Side-chain replacements in a minibinder against RsmD

Target, the 16S rRNA (guanine(966)-N(2))-methyltransferase RsmD from Phycisphaerae: MSLRIIAGDHRGRMLKTPPESLATRPYPARVREALFSILRGWWEDAKVVDVFCGVGSVGLEAISRGAREAFFVEQDRRVANLLQENIESMDCSDRAEVLRADAFSPLVRLRLGQDCDIVSLDPPYAMMQDEETLAKVLEASMGYASCLRPGGWFVLRTPVDPEHTPHDIDGLLGPEVHTYGRDMFVLLYQRPPEGDDGEG

Starting minibinder, 79 residues: ELEALLKQYQALDVLKAGQNNNMPKAELEAKKAAAKVLLEKVKKAKSKAKSKEVADFMESMIENIERAIKKYEKQLAAQ

A model of the two together, with the target as the first chain:
């Protein structure tokens, strides 16, 4: 399966992918295109964070569509090196920063600040399918939500049906659920916009 | 301390190293010098890191600073 940039300044660019022993399951092209279409208007001039990013298909697509900058969180050095090659081949190293870190580490959030426009988490499906690690992902998601500016978007991909297992994230509106087949869900959450006084 | 290094790193703004092709030579030289000073501070702090997590994070900072230095050198050579 080839992995390429769908639209924008780098449309058609093929991304280097790891050998099967290091491979994770990136968004299929149809689902990635759908995500970018749903958030049309939010990508240009955005500060984007791609967590569990792999070779960067989400964050690099965002850069191609006009994001101001993208931060990529990837723990594996070999995958991060491939990501860096993709960044360089797209000539976008002035807009892309790789953070070699555990996605659960608070050090990542210290680097990110609190002005991110879009944060995307794409955890390995095994983490989402295990109750303990799912709970850890949702807890970490609250931390990443604190990196969003008011009105910013949090995106989570999961194979687990949120109707049967809650994926609520404290402090965020949503999720808005987008279903792709039996076991792929893209969840969109939003930090309440400024001016929302939190009546409740 | 990591927070102090992160503040210096953020102030250096390594991503914007390649975004301003019209940066004056004196400014480029100053940014390159600041990046080199910060690079040595982070390398020293990494050698004292007490966890793999902190060391790996500092290594990614080092790599990003090194890339910024190369960009400043390329821009200086083009002038």
């Amino acid at each position: 399966m080839s992995l390429r940039i769908i639209a924008g300044d780098h449309r058609g660019r093929m991304l280097k992918t790891p050998p099967e022993s290091l491979a994770t399951r990136p968004y299929p092209a149809r689902v990635r295109e759908a995500l970018f279409s749903i958030l049309r208007g939010w990508w240009e001039d955005a500060k984007v964070v791609d967590v569990f990013c792999g070779v960067g298909s989400v964050g690099l697509e965002a850069i191609s569509r006009g994001a101001r900058e993208a931060f990529f969180v990837e723990q594996d050095r070999r995958v991060a090196n491939l990501l860096q090659e993709n960044i360089e081949s797209m000539d976008c190293s002035d807009r892309a920063e790789v953070l070699r870190a555990d996605a659960f580490s608070p050090l990542v959030r210290l680097r990110l600040g609190q002005d991110c426009d879009i944060v995307s988490l794409d955890p390995p499906y095994a983490m989402m399918q295990d109750e303990e690690t799912l709970a850890k992902v949702l807890e970490a998601s609250m931390g990443y939500a604190s990196c969003l500016r008011p009105g910013g978007w949090f995106v989570l991909r999961t194979p687990v049906d949120p109707e049967h297992t809650p994926h609520d994230i404290d402090g965020l509106l949503g999720p808005e659920v987008h279903t792709y087949g039996r076991d792929m869900f893209v969840l969109l959450y939003q930090r309440p916009p400024e001016g929302d006084d939190g009546e409740g | 301390e990591l927070e102090a290094l992160l503040k210096q790193y953020q102030a250096l703004d390594v991503l914007k190293a390649g975004q301003n092709n019209n940066m004056p030579k004196a400014e480029l030289e100053a940014k390159k010098a600041a990046a080199k000073v910060l690079l040595e501070k982070v390398k020293k702090a990494k050698s004292k890191a007490k966890s793999k997590e902190v060391a790996d994070f500092m290594e990614s900072m080092i790599e990003n600073i090194e890339r910024a230095i190369k960009k400043y050198e390329k821009q200086l050579a083009a002038q």

The site on the target ran from a hydrophobic patch at L107 and L110, across a strand carrying E97, L99 and R100, to a polar loop at S93 and D94. Binder helix 1 lay against the patch and target R111, while helix 3 crossed the strand and reached target R77, Q84 and E88. All structures and outcomes here were computed, and none was measured experimentally.

L2V/N64L was expected to improve binding over the starting design. Binder V2 kept the contact that leucine had made with target L107. On helix 3, N64 had hydrogen-bonded to target E97 and the V98 backbone, whereas L64 rested against E97 and L99. Target R100 also traded its salt bridge with binder D56 for one with E63. A nonpolar side chain may have suited this face of the strand, although neither replacement was tested alone. This candidate became the working design.

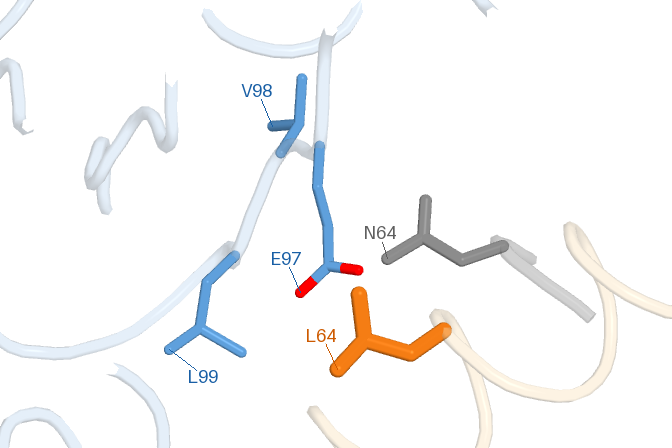
N64L beside target E97, V98 and L99, with the old side chain in gray, the new one in orange and target residues in blue. Throughout, dashed lines are the polar contacts of just the one model drawn; the text counts only contacts that most of the models share.

For L6F/V42A/S60D, the predicted affinity declined sharply. Binder L6 had sat against target L110 and R111, S60 had hydrogen-bonded to the target R100 backbone, and V42 on helix 2 had made no lasting contact. The candidate could not be placed reliably on the target, so crowding by phenylalanine and the cost of burying aspartate remained guesses.

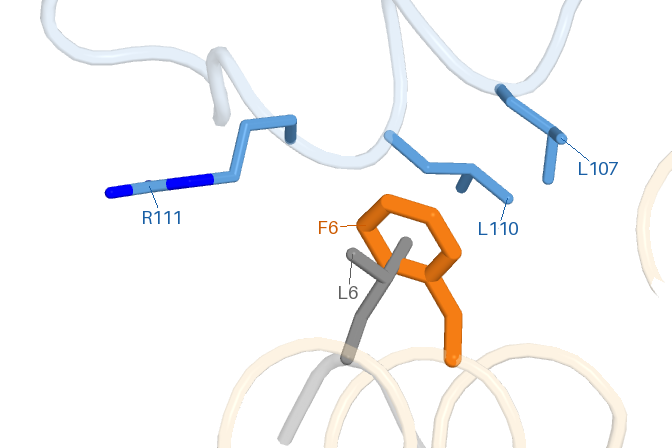
L6F with target L107, L110 and R111.

Applied to the working design, A11E/Q19N/S60N was predicted to be strongly detrimental to binding. Binder Q19 had hydrogen-bonded to the backbone of target D94, which the shorter N19 only grazed. N60 lay against target L99 and R100 without serine's backbone bond, and position 11 stayed off the interface. Binder K71 also lost its bond to the target S93 backbone, suggesting a looser hold on the polar loop.

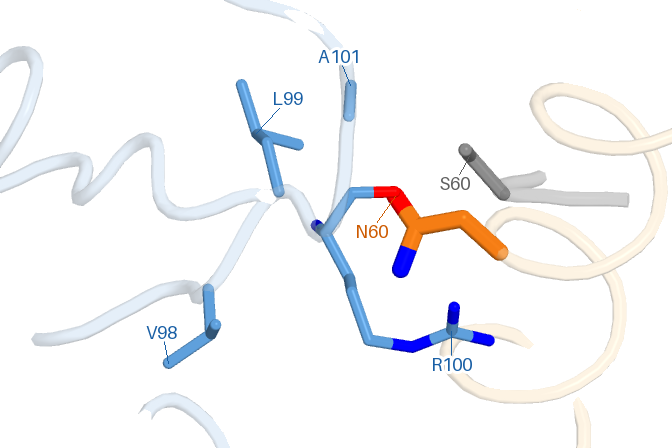
S60N alongside target V98, L99, R100 and A101.

E63Y was expected to weaken binding greatly. On helix 3, E63 had formed salt bridges with target R77 and R100. Tyrosine instead touched target Q84 and hydrogen-bonded to E88, while binder L15 and Q19 lost interactions around target D94. Binder D56 regained its bridge to R100, but K52 brought a positive charge near that arginine. A neutral ring was apparently a poor substitute for a carboxylate between basic residues.

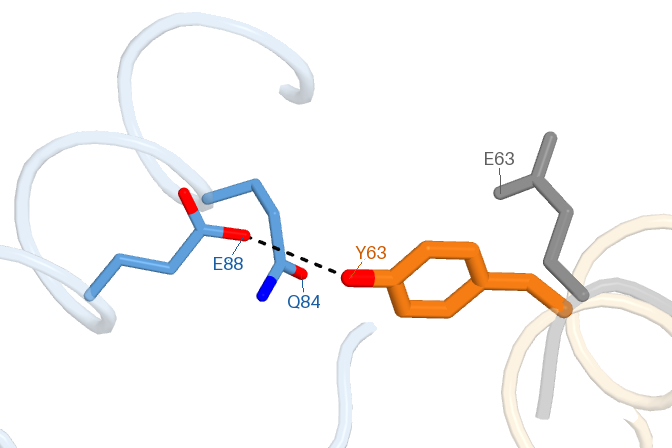
E63Y with target Q84 and E88, the old binder superimposed on the new pose.

For V2E/Q19N/S60N, the computed affinity fell steeply. Binder E2 did not hold valine's contact with target L107, and N19 lost the backbone bond to target D94. N60 kept a hydrogen bond to the target R100 backbone, and Q10 gained one to the L110 backbone, but binder E53 and R67 came away from target L107 and Q84, respectively. The decline could not be assigned to any one replacement.

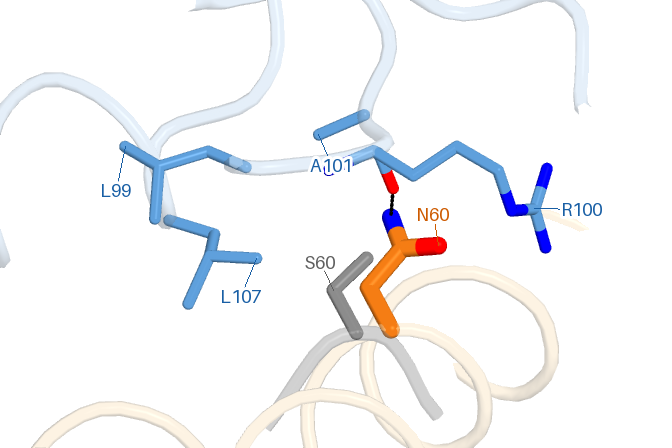
S60N among target L99, R100, A101 and L107.

Q10D/S60N was predicted to be highly unfavorable for binding. On helix 1, D10 formed a salt bridge with target R111, which glutamine had only brushed. Binder N60 rested on target L99 and R100 but lacked the backbone hydrogen bond. A new charge pair was thus no guarantee of a better design.

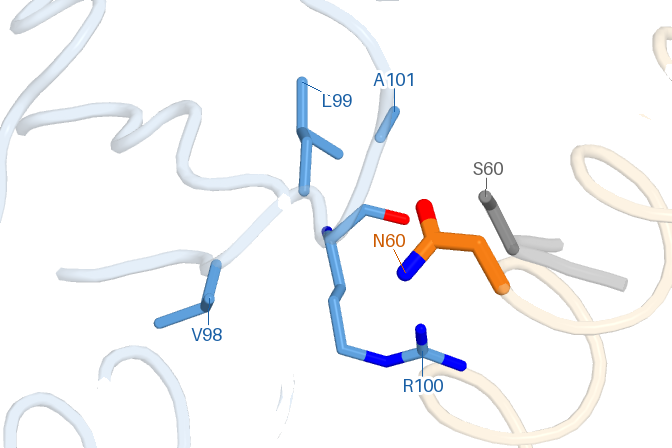
S60N next to target V98, L99, R100 and A101.

V2E/Q19N/A68M was expected to strengthen binding. Binder E2 stayed against target L107, N19 touched target D94 without glutamine's backbone bond, and M68 on helix 3, like alanine, had no stable target contact. The binder shifted as a whole, forming salt bridges from its D13 to target R111 and from its K16 to target E97, though K16 also approached the like-charged R111. Binder L6, Y9 and L15 gave up interactions with target R111, E97 and E69, respectively. The new charge pairs may have outweighed those losses, and all three replacements were carried forward.

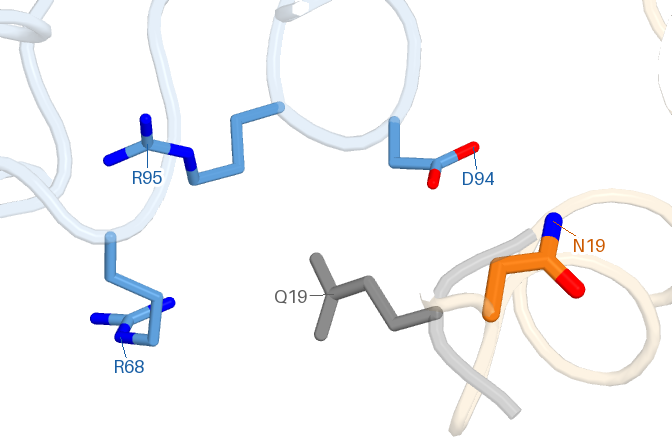
Q19N with target R68, D94 and R95.

For K16N/E63V, the modelled affinity dropped far below that of the new working design, and no dependable complex emerged. Binder K16 had paired with target E69 and E97, and binder E63 with target R100. Removing both charges probably cost helices 1 and 3 their electrostatic anchors together.

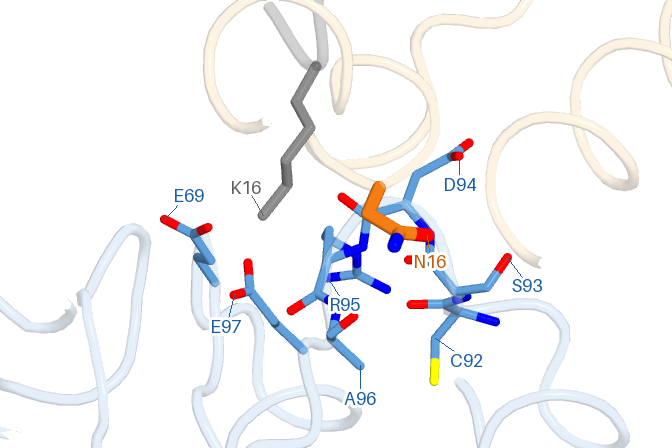
K16N superimposed on the earlier design's pose, with target E69, C92, S93, D94, R95, A96 and E97.

Applied to this binder, R67V was predicted to be about neutral for binding. Valine on helix 3 touched target Q84 as arginine had, suggesting that this contact needed no charge. Binder K71 lost its hydrogen bond to target S93, while the gains included a salt bridge from binder E63 to target R77. The working design kept R67.

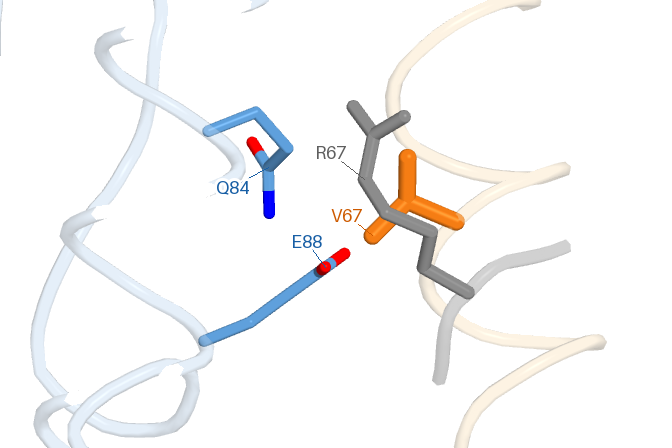
R67V beside target Q84 and E88.

S60N alone was expected to improve binding. Binder S60 had by now been hydrogen-bonded to the backbone of target V98. Asparagine bonded to the R100 backbone instead and also lay against that residue, so its longer reach may have suited the shifted pose. It joined the working design. This sequence differed from the much poorer V2E/Q19N/S60N candidate only by A68M, which showed that methionine mattered in this background. Direct contacts did not explain why, since M68 had no steady partner on the target.

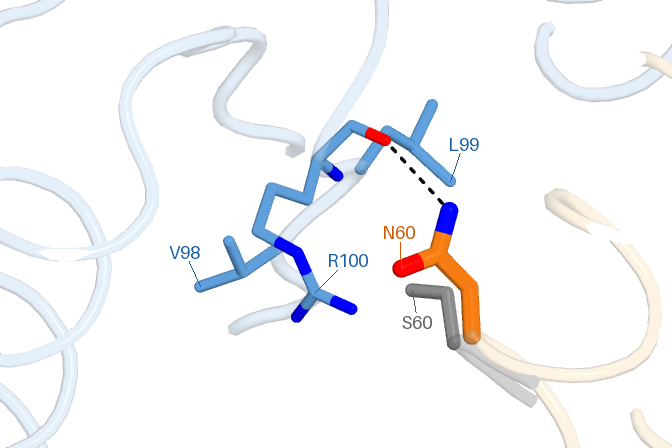
S60N with target V98, L99 and R100.

For E53D/V54S, the predicted affinity declined greatly, and the binder's placement became uncertain. Early in helix 3, E53 had hydrogen-bonded to target S105 and leaned on L107, which V54 only skimmed. Aspartate preserved the charge but may have been too short for those contacts, and both new residues generally favor helices only weakly.

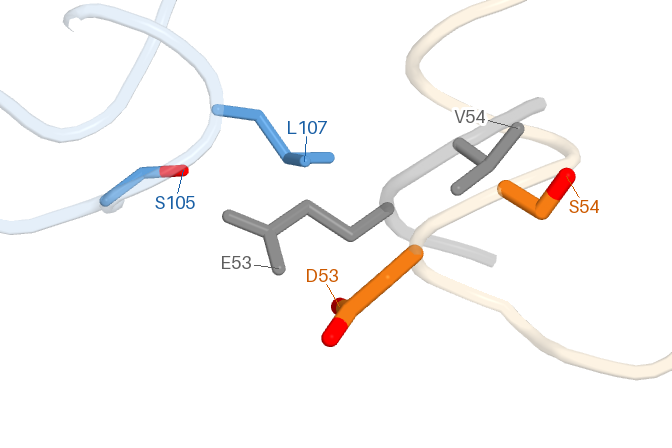
E53D/V54S superimposed on the earlier design's pose, with target S105 and L107.

E53D/R67L was predicted to be severely detrimental to binding. No reliable pose showed what became of binder E53's contacts with target S105 and L107, or R67's with target Q84. Position 67 had tolerated valine, and both E53D candidates fared badly, so the shortened acid was the likelier cause, though it was never isolated.

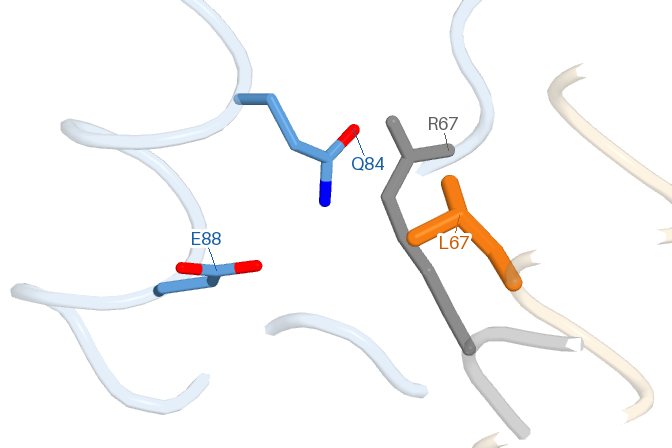
R67L near target Q84 and E88.

E2F was expected to weaken binding substantially. At the start of helix 1, E2 had touched target L107. An aromatic ring might have seemed a natural partner for that leucine, but the candidate had no trustworthy bound arrangement, and the contacts offered no explanation.

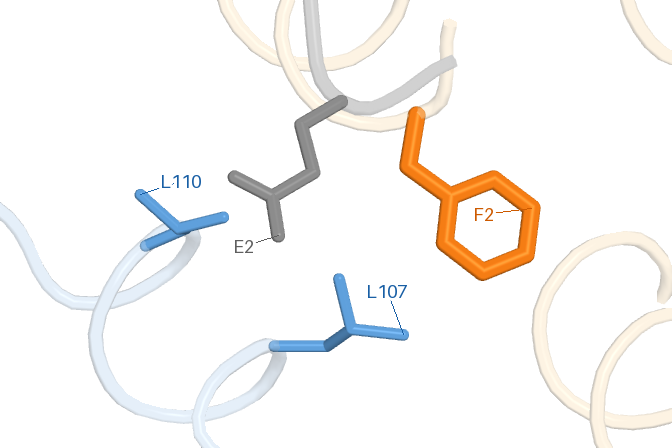
E2F with target L107 and L110.

For Y9L/N19D/R67K, the computed affinity fell sharply. Binder L9 touched target L110 as well as tyrosine's partner R111, and K67 added a hydrogen bond to target Q84. However, D19 lost contact with target D94, plausibly through repulsion between the acids. Binder E2, L6 and K16 also lost their links to target L107, L110 and E69, respectively.

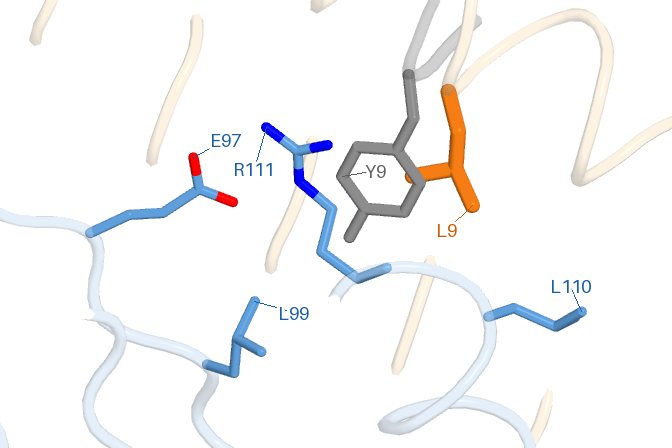
Y9L among target E97, L99, L110 and R111.

Applied to the working design, E2L was predicted to be very harmful to binding, and it left the pose unresolved. Leucine here had contacted target L107 in the starting design, as glutamate did now, so the contacts did not account for the loss. Together with E2F, this suggested that the later background depended on glutamate, perhaps because a negative charge stabilizes the amino end of a helix.

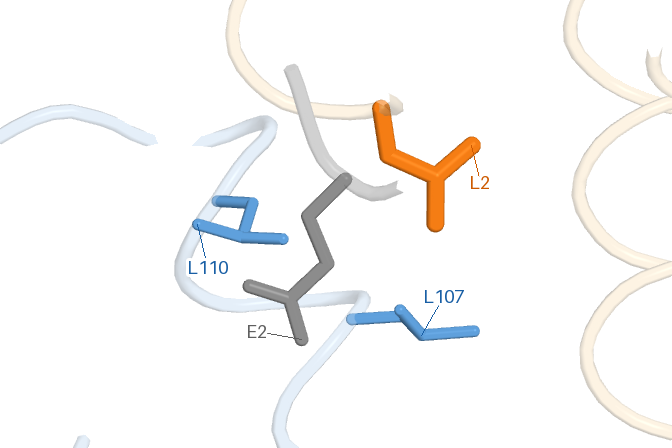
E2L beside target L107 and L110.

L5M/N19Y was expected to weaken binding. On helix 1, L5 had spanned target L107 and L110, whereas methionine reached only L107. Binder Y19 still met target D94, but nearby N21 lost its hydrogen bond to target D91. Either thinner coverage of the patch or extra bulk in the binder loop could have been responsible.

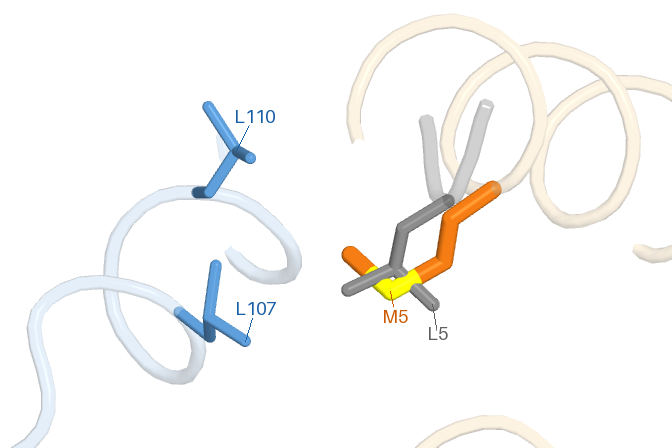
L5M with target L107 and L110.

For Y9L/N19D/K41I, the modelled affinity declined steeply. Binder L9 again touched target L110 and R111, D19 scarcely reached target D94, and position 41 on helix 2 remained outside the interface. Binder E2 and L5 left target L107, and K16 lost its bridge to target E69. The similar result with Y9L/N19D/R67K pointed to the shared pair of replacements without separating them.

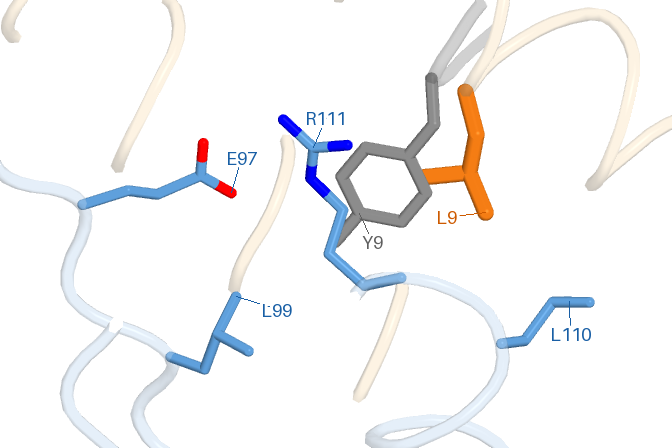
Y9L alongside target E97, L99, L110 and R111.

The best design overall carried L2E/Q19N/S60N/N64L/A68M relative to the start. It was predicted to bind far better than the starting minibinder, with a confidently modelled interface.

Final sequence: EEEALLKQYQALDVLKAGNNNNMPKAELEAKKAAAKVLLEKVKKAKSKAKSKEVADFMENMIELIERMIKKYEKQLAAQ

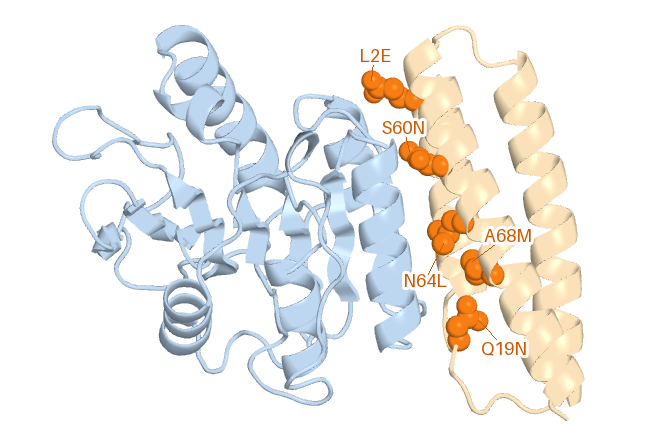
The whole final complex, with the target in pale blue, the binder in pale orange and side chains that differ from the start as orange spheres.

Taken together, the predictions favored nonpolar cover for the target's hydrophobic patch, supplied by binder L5, L6 and F57, with glutamates at binder positions 2 and 53 also resting on target L107. Along the target strand, they favored asparagine at binder position 60 to bond with the R100 backbone, provided methionine occupied position 68. Leucine at 64 lay against target E97. Complementary charges surrounded these contacts, with binder D13 facing target R111, K16 facing E69 and E97, E63 facing R77 and R100, and K71 facing D94. The neutral amides of binder N19 and N21 met the target's acidic loop, and binder Y9 lay against target R111, while position 67 accepted either arginine or valine.

The predictions disfavored losing the acid at binder position 63 and exchanging E2 for a large hydrophobic residue. Less certainly, because these came only in combinations, they disfavored shortening E53, neutralizing K16, altering L5, L6 or Y9, and placing aspartate at position 60 or at position 19, opposite target D94.